Target, a bacterial putative GTP cyclohydrolase 1 type 2: MYKLVFFVPESHKELVKEAIFNAGAGQFDGYEFCSWETLGTGQFRPLSGSQPFIGESGKIEQVNEYRVETICTNDTIKAAVSALKLAHPYEEPAYQYWLVNQEDF

Starting nanobody, numbered sequentially along its chain: QLQLVESGGGLVQAGGSMRLSCAASGSIIFDVNGWHRQAPGKQRELVAAIYEDRLWYDDSVKGRFTISRDNTKNTVYLQMNSLKVEDTAVYYCARGNPNYDGRVYWGQGTQVTVSS

Computed backbone of the complex, before any changes:
Amino acid sequence: MYKLVFFVPESHKELVKEAIFNAGAGQFDGYEFCSWETLGTGQFRPLSGSQPFIGESGKIEQVNEYRVETICTNDTIKAAVSALKLAHPYEEPAYQYWLVNQEDF
Amino acid sequence: QLQLVESGGGLVQAGGSMRLSCAASGSIIFDVNGWHRQAPGKQRELVAAIYEDRLWYDDSVKGRFTISRDNTKNTVYLQMNSLKVEDTAVYYCARGNPNYDGRVYWGQGTQVTVSS
């Protein structure tokens, strides 16, 4: 089983969640559309030669965004990531997934 | 290399219909397909998608737009009916195969203009 985490602005949060759930994310033990989210502040400084979506080279940028997490099986993680990329407003969305141990899986 | 070619856009009166097409070169079949639109001064938004065997529509187009695909032509379509002035935008197709390389490929965009 995978934990899938991604970062998304409020404007697209529900859209991206729906996309990954329709691709099979968030299914567990008789429940579907399972996720958890928290609002936070993302920070970065674009480097010289980058083409940032937000901000300018050399300046620290701060943006309000949600950290959203859900679960995926081995069979659904690739489809969920593809759906994430399709629905996300950024061409290079920040996301990560890793194996987790859970009872009976 | 792999290219998506969009067609079918143009000018149409409100209440009219239009069909967009997005053909892919090569033999890769795309199980993840979507249509986005970007109106002047607005952010790009997803309006219709196929995720594996499931369909999704944004509430603003539900009942009016239909996404479909034809794997024999490697093409995804967007049938747009009962068009409104607010549907005016550049429409982009986006397609991916999670079992090939996990990337999403984008078309160049096609203008749809709905006049009142």
């Amino acid at each position: 089983m995978y934990k899938l985490v991604f970062f998304v602005p409020e404007s697209h949060k529900e859209l991206v969640k729906e996309a990954i759930f329709n691709a099979g994310a968030g299914q567990f033990d008789g429940y579907e559309f399972c996720s958890w989210e928290t609002l936070g502040t993302g920070q970065f400084r674009p480097l010289s030669g980058s083409q940032p979506f937000i901000g300018e080279s050399g300046k620290i940028e701060q943006v309000n965004e949600y950290r959203v997490e859900t679960i995926c099986t081995n069979d659904t993680i690739k489809a969920a990531v593809s759906a994430l990329k399709l629905a996300h407003p950024y061409e290079e969305p920040a996301y990560q997934y890793w194996l987790v141990n859970q009872e009976d899986f | 290399q792999l290219q998506l070619v969009e067609s079918g856009g143009g000018l149409v009166q409100a209440g009219g219909s239009m069909r967009l097409s997005c053909a892919a070169s090569g033999s890769i079949i795309f199980d993840v397909n979507g249509w986005h639109r970007q109106a002047p001064g607005k952010q790009r938004e997803l309006v219709a998608a196929i995720y594996e065997d499931r369909l999704w529509y944004d509430d603003s187009v539900k009942g009016r737009f239909t996404i479909s695909r034809d794997n024999t032509k490697n093409t995804v379509y967007l049938q747009m009916n009962s068009l409104k002035v607010e549907d005016t935008a550049v429409y982009y197709c986006a397609r991916g195969n999670p079992n090939y390389d996990g990337r999403v490929y984008w078309g160049q965009g096609t203008q749809v203009t709905v006049s009142s």

Every structure and binding effect described here was predicted by computation rather than measured.

## Candidate 1: Gly102Ile

Gly102Ile replaced a CDR3 glycine whose backbone hydrogen-bonded to the target's Lys85. The predicted effect was negative, so the starting nanobody remained the template, the best design so far. No reliable bound arrangement emerged. The loop may accommodate a β-branched residue poorly here.

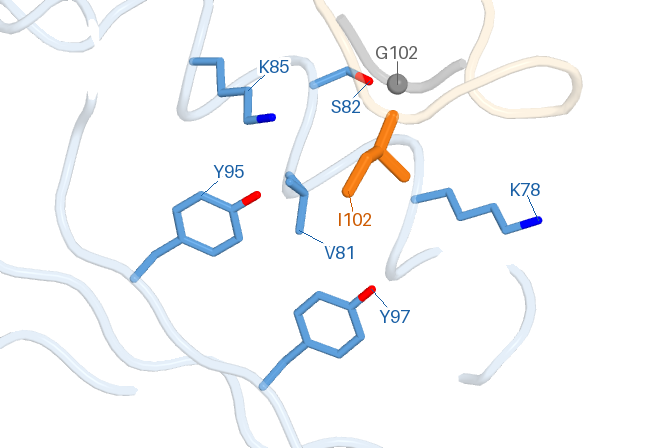
Gly102Ile with the old residue in gray, the new one in orange and target residues, including Lys78, Val81 and Lys85, in blue. Each close-up shows one of several predicted models, with close polar atoms joined by dashes; the description keeps to bonds found in a majority of the models.

## Candidate 2: Tyr51His

In CDR2, Tyr51His changed a ring that lay against the target's Ala19, Asn22, Ala23 and Ala83. The swap was dropped for a strongly negative predicted effect. The complex could not be modelled with confidence, but a smaller, more polar ring would plausibly cover this alanine-rich patch less well.

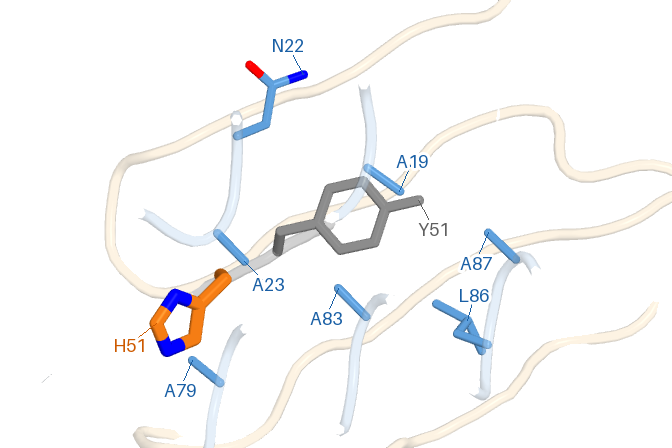
Tyr51His with target residues Ala19, Asn22, Ala23 and Ala83.

## Candidate 3: Asn33Leu

Asn33Leu altered a CDR1 residue that only grazed the target's Leu86. Its predicted effect was positive, and it entered the template.

Leucine made hardly any contact either, but other binder residues shifted. Val32 traded target Leu86 for Ala83, His36 settled against Leu86, and Tyr51 left Ala19 and Asn22 while gaining Ala79. The benefit may therefore have been indirect, with the hydrophobic side chain changing how its neighbors were presented.

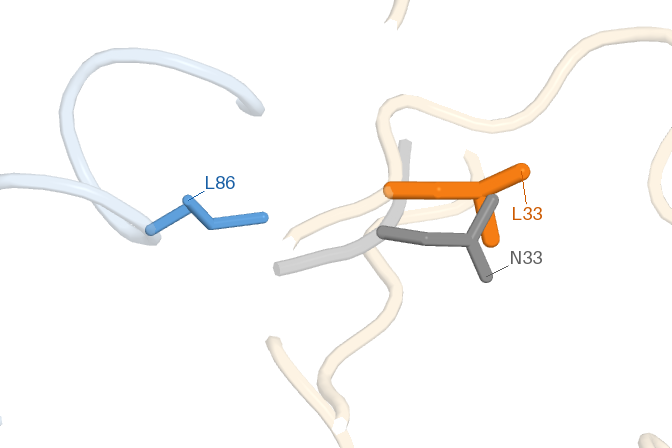
Asn33Leu with the target's Leu86.

## Candidate 4: Gly102Trp

Gly102Trp put the largest side chain where the binder's backbone bonded to target Lys85. Against the updated template, the predicted effect was strongly negative, and glycine stayed. There was no trustworthy complex to inspect, so difficulty fitting the broad indole is only a possible cause.

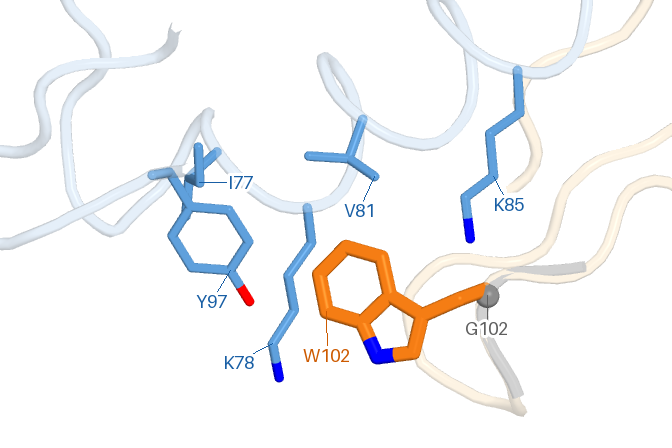
Gly102Trp with target residues Ile77, Lys78, Val81, Lys85 and Tyr97.

## Candidate 5: Gly96Val

Gly96Val added a side chain to a CDR3 position in marginal contact with the target's Ser82. A positive predicted effect made Asn33Leu/Gly96Val the template. Valine rested against target Ser82 and Leu86, while the binder's Tyr51 lost contact with Ala23 and its Pro98 with Ala79. A compact side chain probably filled a small gap or steadied the loop.

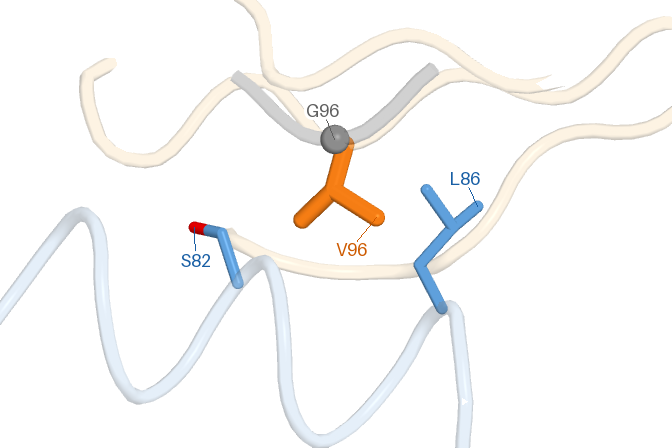
Gly96Val with the target's Ser82 and Leu86.

## Candidate 6: Val96Leu

Val96Leu lengthened the side chain now touching target Ser82 and Leu86. The predicted effect was sharply negative, and valine was kept.

Leucine met Ser82 and Lys85 instead. The binder's Arg54 and Trp56 gained target Ala23 and Ala19, respectively, but its Val32 lost Ala83 and its Asp59 approached the similarly charged target Glu18. The extra length seems to have nudged the whole interface out of position.

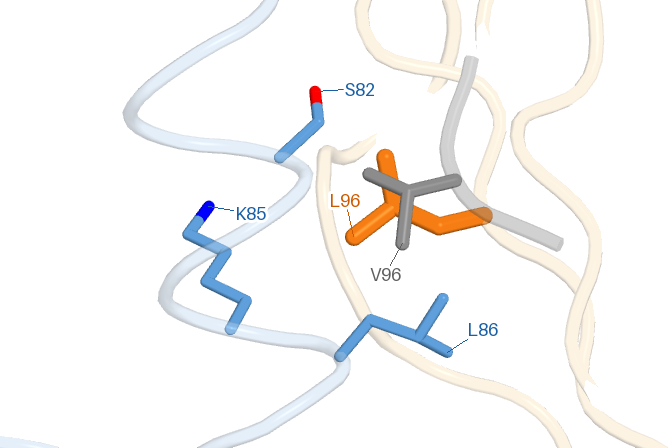
Val96Leu with target residues Ser82, Lys85 and Leu86.

## Candidate 7: Gly102Glu

Gly102Glu introduced an acid at the glycine hydrogen-bonded to target Lys85. It was not retained, as its predicted effect was negative. The backbone bond survived, but no salt bridge to the lysine appeared, and binder Asp59 drew close to target Glu18. That repulsion, or lost loop flexibility, may have been the cost.

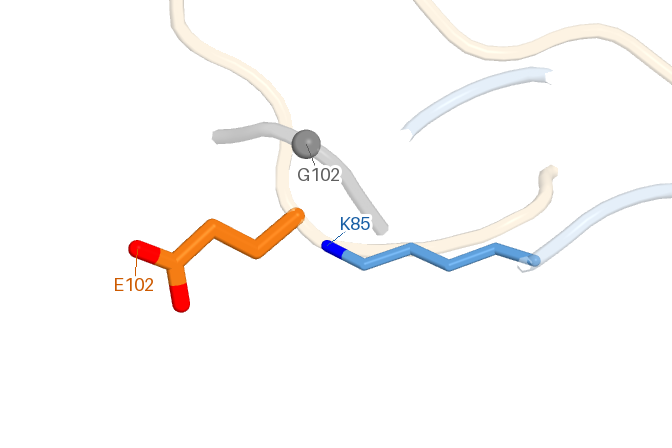
Gly102Glu with the target's Lys85.

## Candidate 8: Val96Tyr

Val96Tyr placed an aromatic ring where valine met the target's Ser82 and Leu86. A large negative effect was predicted, leaving the template unchanged. The binder could not be placed reliably, which would fit a space too tight for tyrosine.

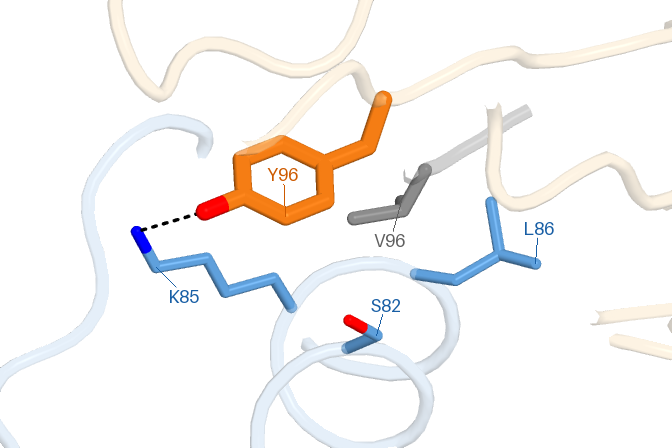
Val96Tyr with target residues Ser82, Lys85 and Leu86.

## Candidate 9: Val32Met

In CDR1, Val32Met extended a residue lying on target Ser82 and Ala83. The predicted effect was roughly neutral, and valine stayed.

Methionine kept both contacts and reached target Ala79 and Leu86. The binder's Gln43 also gained His12 and its Pro98 gained Ser82. However, binder Val96 lost Leu86 and binder Asp59 neared target Glu18, so gains and losses may have cancelled.

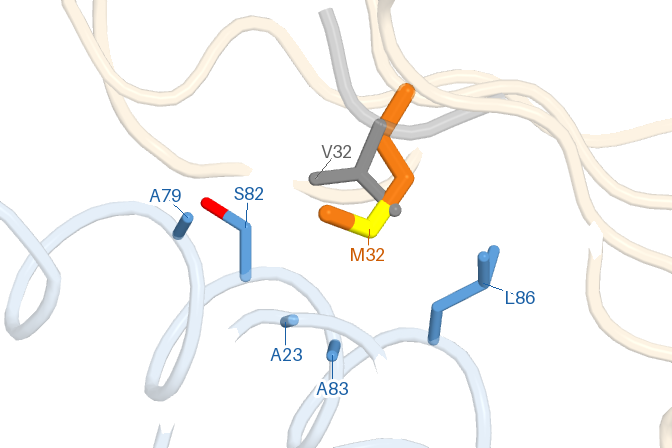
Val32Met with target residues Ala79, Ser82, Ala83 and Leu86.

## Candidate 10: Gly102Tyr

Gly102Tyr added a phenol ring at the binder's backbone link to target Lys85. With an essentially neutral predicted effect, it did not displace the template. Tyrosine preserved the bond and lay along target Lys78, Val81 and Lys85. This packing may have repaid the cost of giving up glycine, since size alone could not explain the results here.

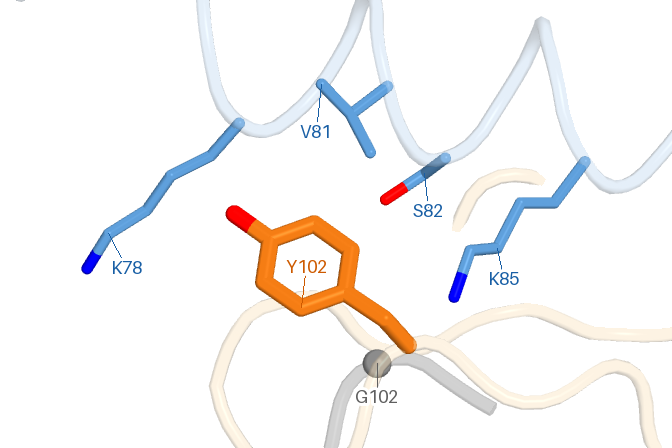
Gly102Tyr with target residues Lys78, Val81, Ser82 and Lys85.

## Candidate 11: Arg54Phe

Arg54Phe replaced a CDR2 arginine that leaned on target Asn22 and hydrogen-bonded to its backbone. The predicted effect came out negative, so arginine remained. Phenylalanine touched target Glu18 and Asn22, while the binder's Gln43 and Leu46 picked up target Phe53 and Leu15. The added packing apparently did not make up for losing a hydrogen-bond donor and a positive charge near an acidic residue.

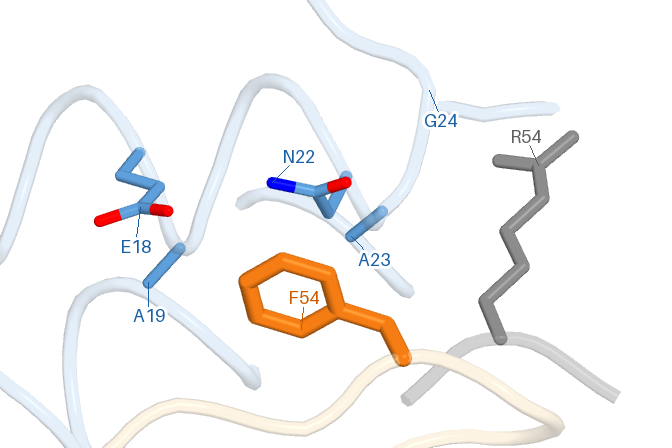
Arg54Phe with target residues Glu18, Ala19, Asn22 and Ala23.

## Candidate 12: Asn99Tyr

Asn99Tyr enlarged a CDR3 residue that just brushed the target's Lys78. Little change was predicted, and the swap was set aside. Tyrosine made fuller contact with the lysine, but covering a flexible side chain at the edge of the site may be worth little.

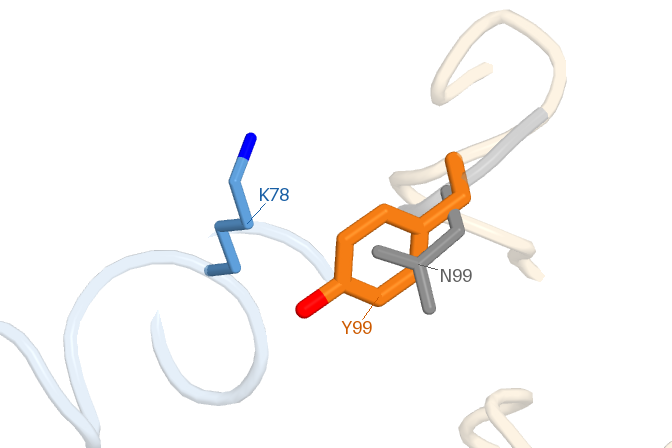
Asn99Tyr with the target's Lys78.

## Candidate 13: Val96Met

Val96Met substituted a long, flexible chain for the valine against target Ser82 and Leu86. Its predicted effect was heavily negative, and the template stood. No dependable complex was obtained. Together with leucine and tyrosine, this suggested a size limit that flexibility could not overcome.

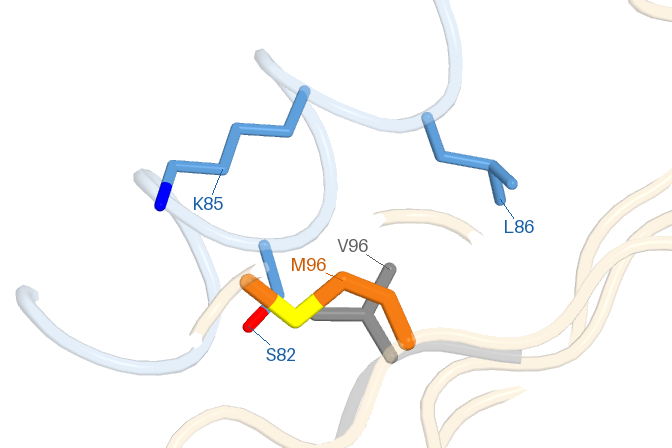
Val96Met with target residues Ser82, Lys85 and Leu86.

## Candidate 14: Val32Gln

Val32Gln brought an amide to the position touching target Ser82 and Ala83. The prediction was a strongly negative effect, so valine was retained.

Glutamine held those contacts and added Leu86. The binder's Gln43 reached target His12 and its Leu55 backbone bonded to Asn22, but its Arg54 and Pro98 lost their packing against Asn22 and Lys78, and its Asp59 approached Glu18. Because the similarly sized methionine was tolerated, the likelier problem was burying a polar group on a largely nonpolar patch.

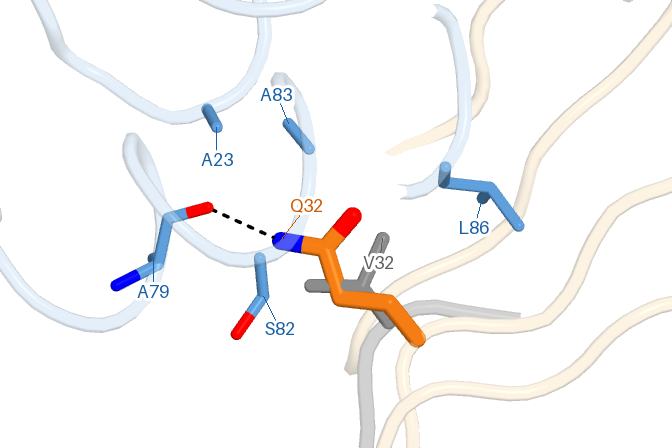
Val32Gln with target residues Ser82, Ala83 and Leu86.

## Candidate 15: Trp56Thr

Trp56Thr shrank a CDR2 residue that covered target Leu15 and Glu18 and hydrogen-bonded to the latter. The predicted effect was strongly positive, and the swap joined the template.

Threonine sat against target Glu18 and Ala19 and hydrogen-bonded to Asn22, which also gained a bond to the binder's Leu55 backbone. Binder Tyr51 regained Ala23, and binder Leu46 traded Leu86 for Leu15. Removing the bulky indole probably let CDR2 settle closer to this target helix.

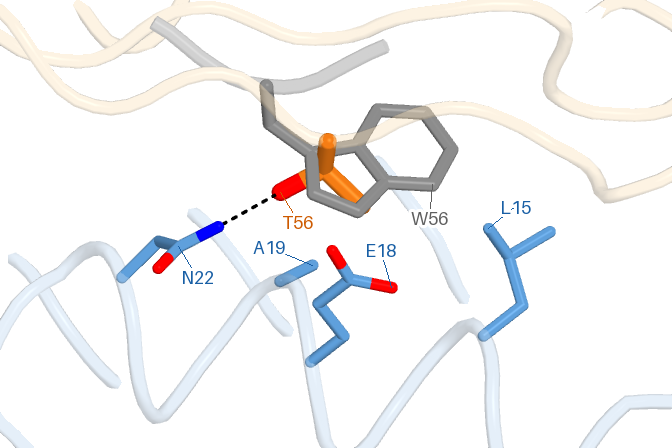
Trp56Thr with target residues Leu15, Glu18, Ala19 and Asn22.

## Candidate 16: Val96Ser

Val96Ser put a small polar residue where valine contacted target Ser82 and Leu86. The predicted effect was about neutral, and the template kept valine.

Serine touched Ser82 and hydrogen-bonded to it. Binder Ala94 took up target Leu86, and binder Arg54 gained a hydrogen bond to Asn22 and a salt bridge with target Glu32. These gains may have been offset by two losses: binder Lys62's salt bridge with Glu18 and binder Gly102's bond to Lys85. Small size appeared to matter more here than hydrophobicity.

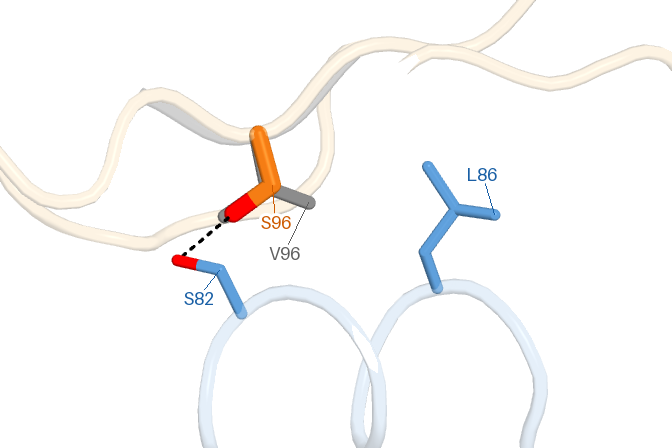
Val96Ser with the target's Ser82 and Leu86.

## What the predictions favor

The best design was Asn33Leu/Trp56Thr/Gly96Val, with a confidently modelled interface and a strongly positive predicted effect relative to the start.

Its sequence: QLQLVESGGGLVQAGGSMRLSCAASGSIIFDVLGWHRQAPGKQRELVAAIYEDRLTYDDSVKGRFTISRDNTKNTVYLQMNSLKVEDTAVYYCARVNPNYDGRVYWGQGTQVTVSS

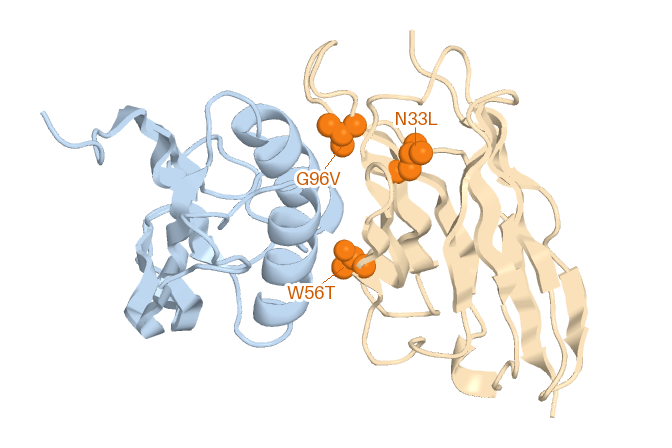
The final complex, with the target in pale blue, the binder in pale orange and the side chains of Asn33Leu/Trp56Thr/Gly96Val as orange spheres.

Along the target helix bearing Glu18 and Asn22, the predictions favored a CDR2 able to form close hydrogen bonds, with threonine over tryptophan at 56 and arginine over phenylalanine at 54. Tyrosine at binder position 51 suited the nearby alanines far better than histidine.

Along the helix bearing Ser82, Lys85 and Leu86, they favored a small binder side chain at 96, valine or serine, and a nonpolar one at 32, valine or methionine. Leucine at 33 seemed to help indirectly, and only tyrosine matched glycine among the swaps at 102. The binder's His36, Leu46, Lys62, Pro98 and Val104 also carried contacts but were never varied.

The predictions argued against anything longer than valine at 96, glutamine at 32, and isoleucine, glutamate or tryptophan at 102. Added contact alone often brought no predicted gain, and the largest improvement came from a smaller side chain that could hydrogen-bond to the target's Asn22.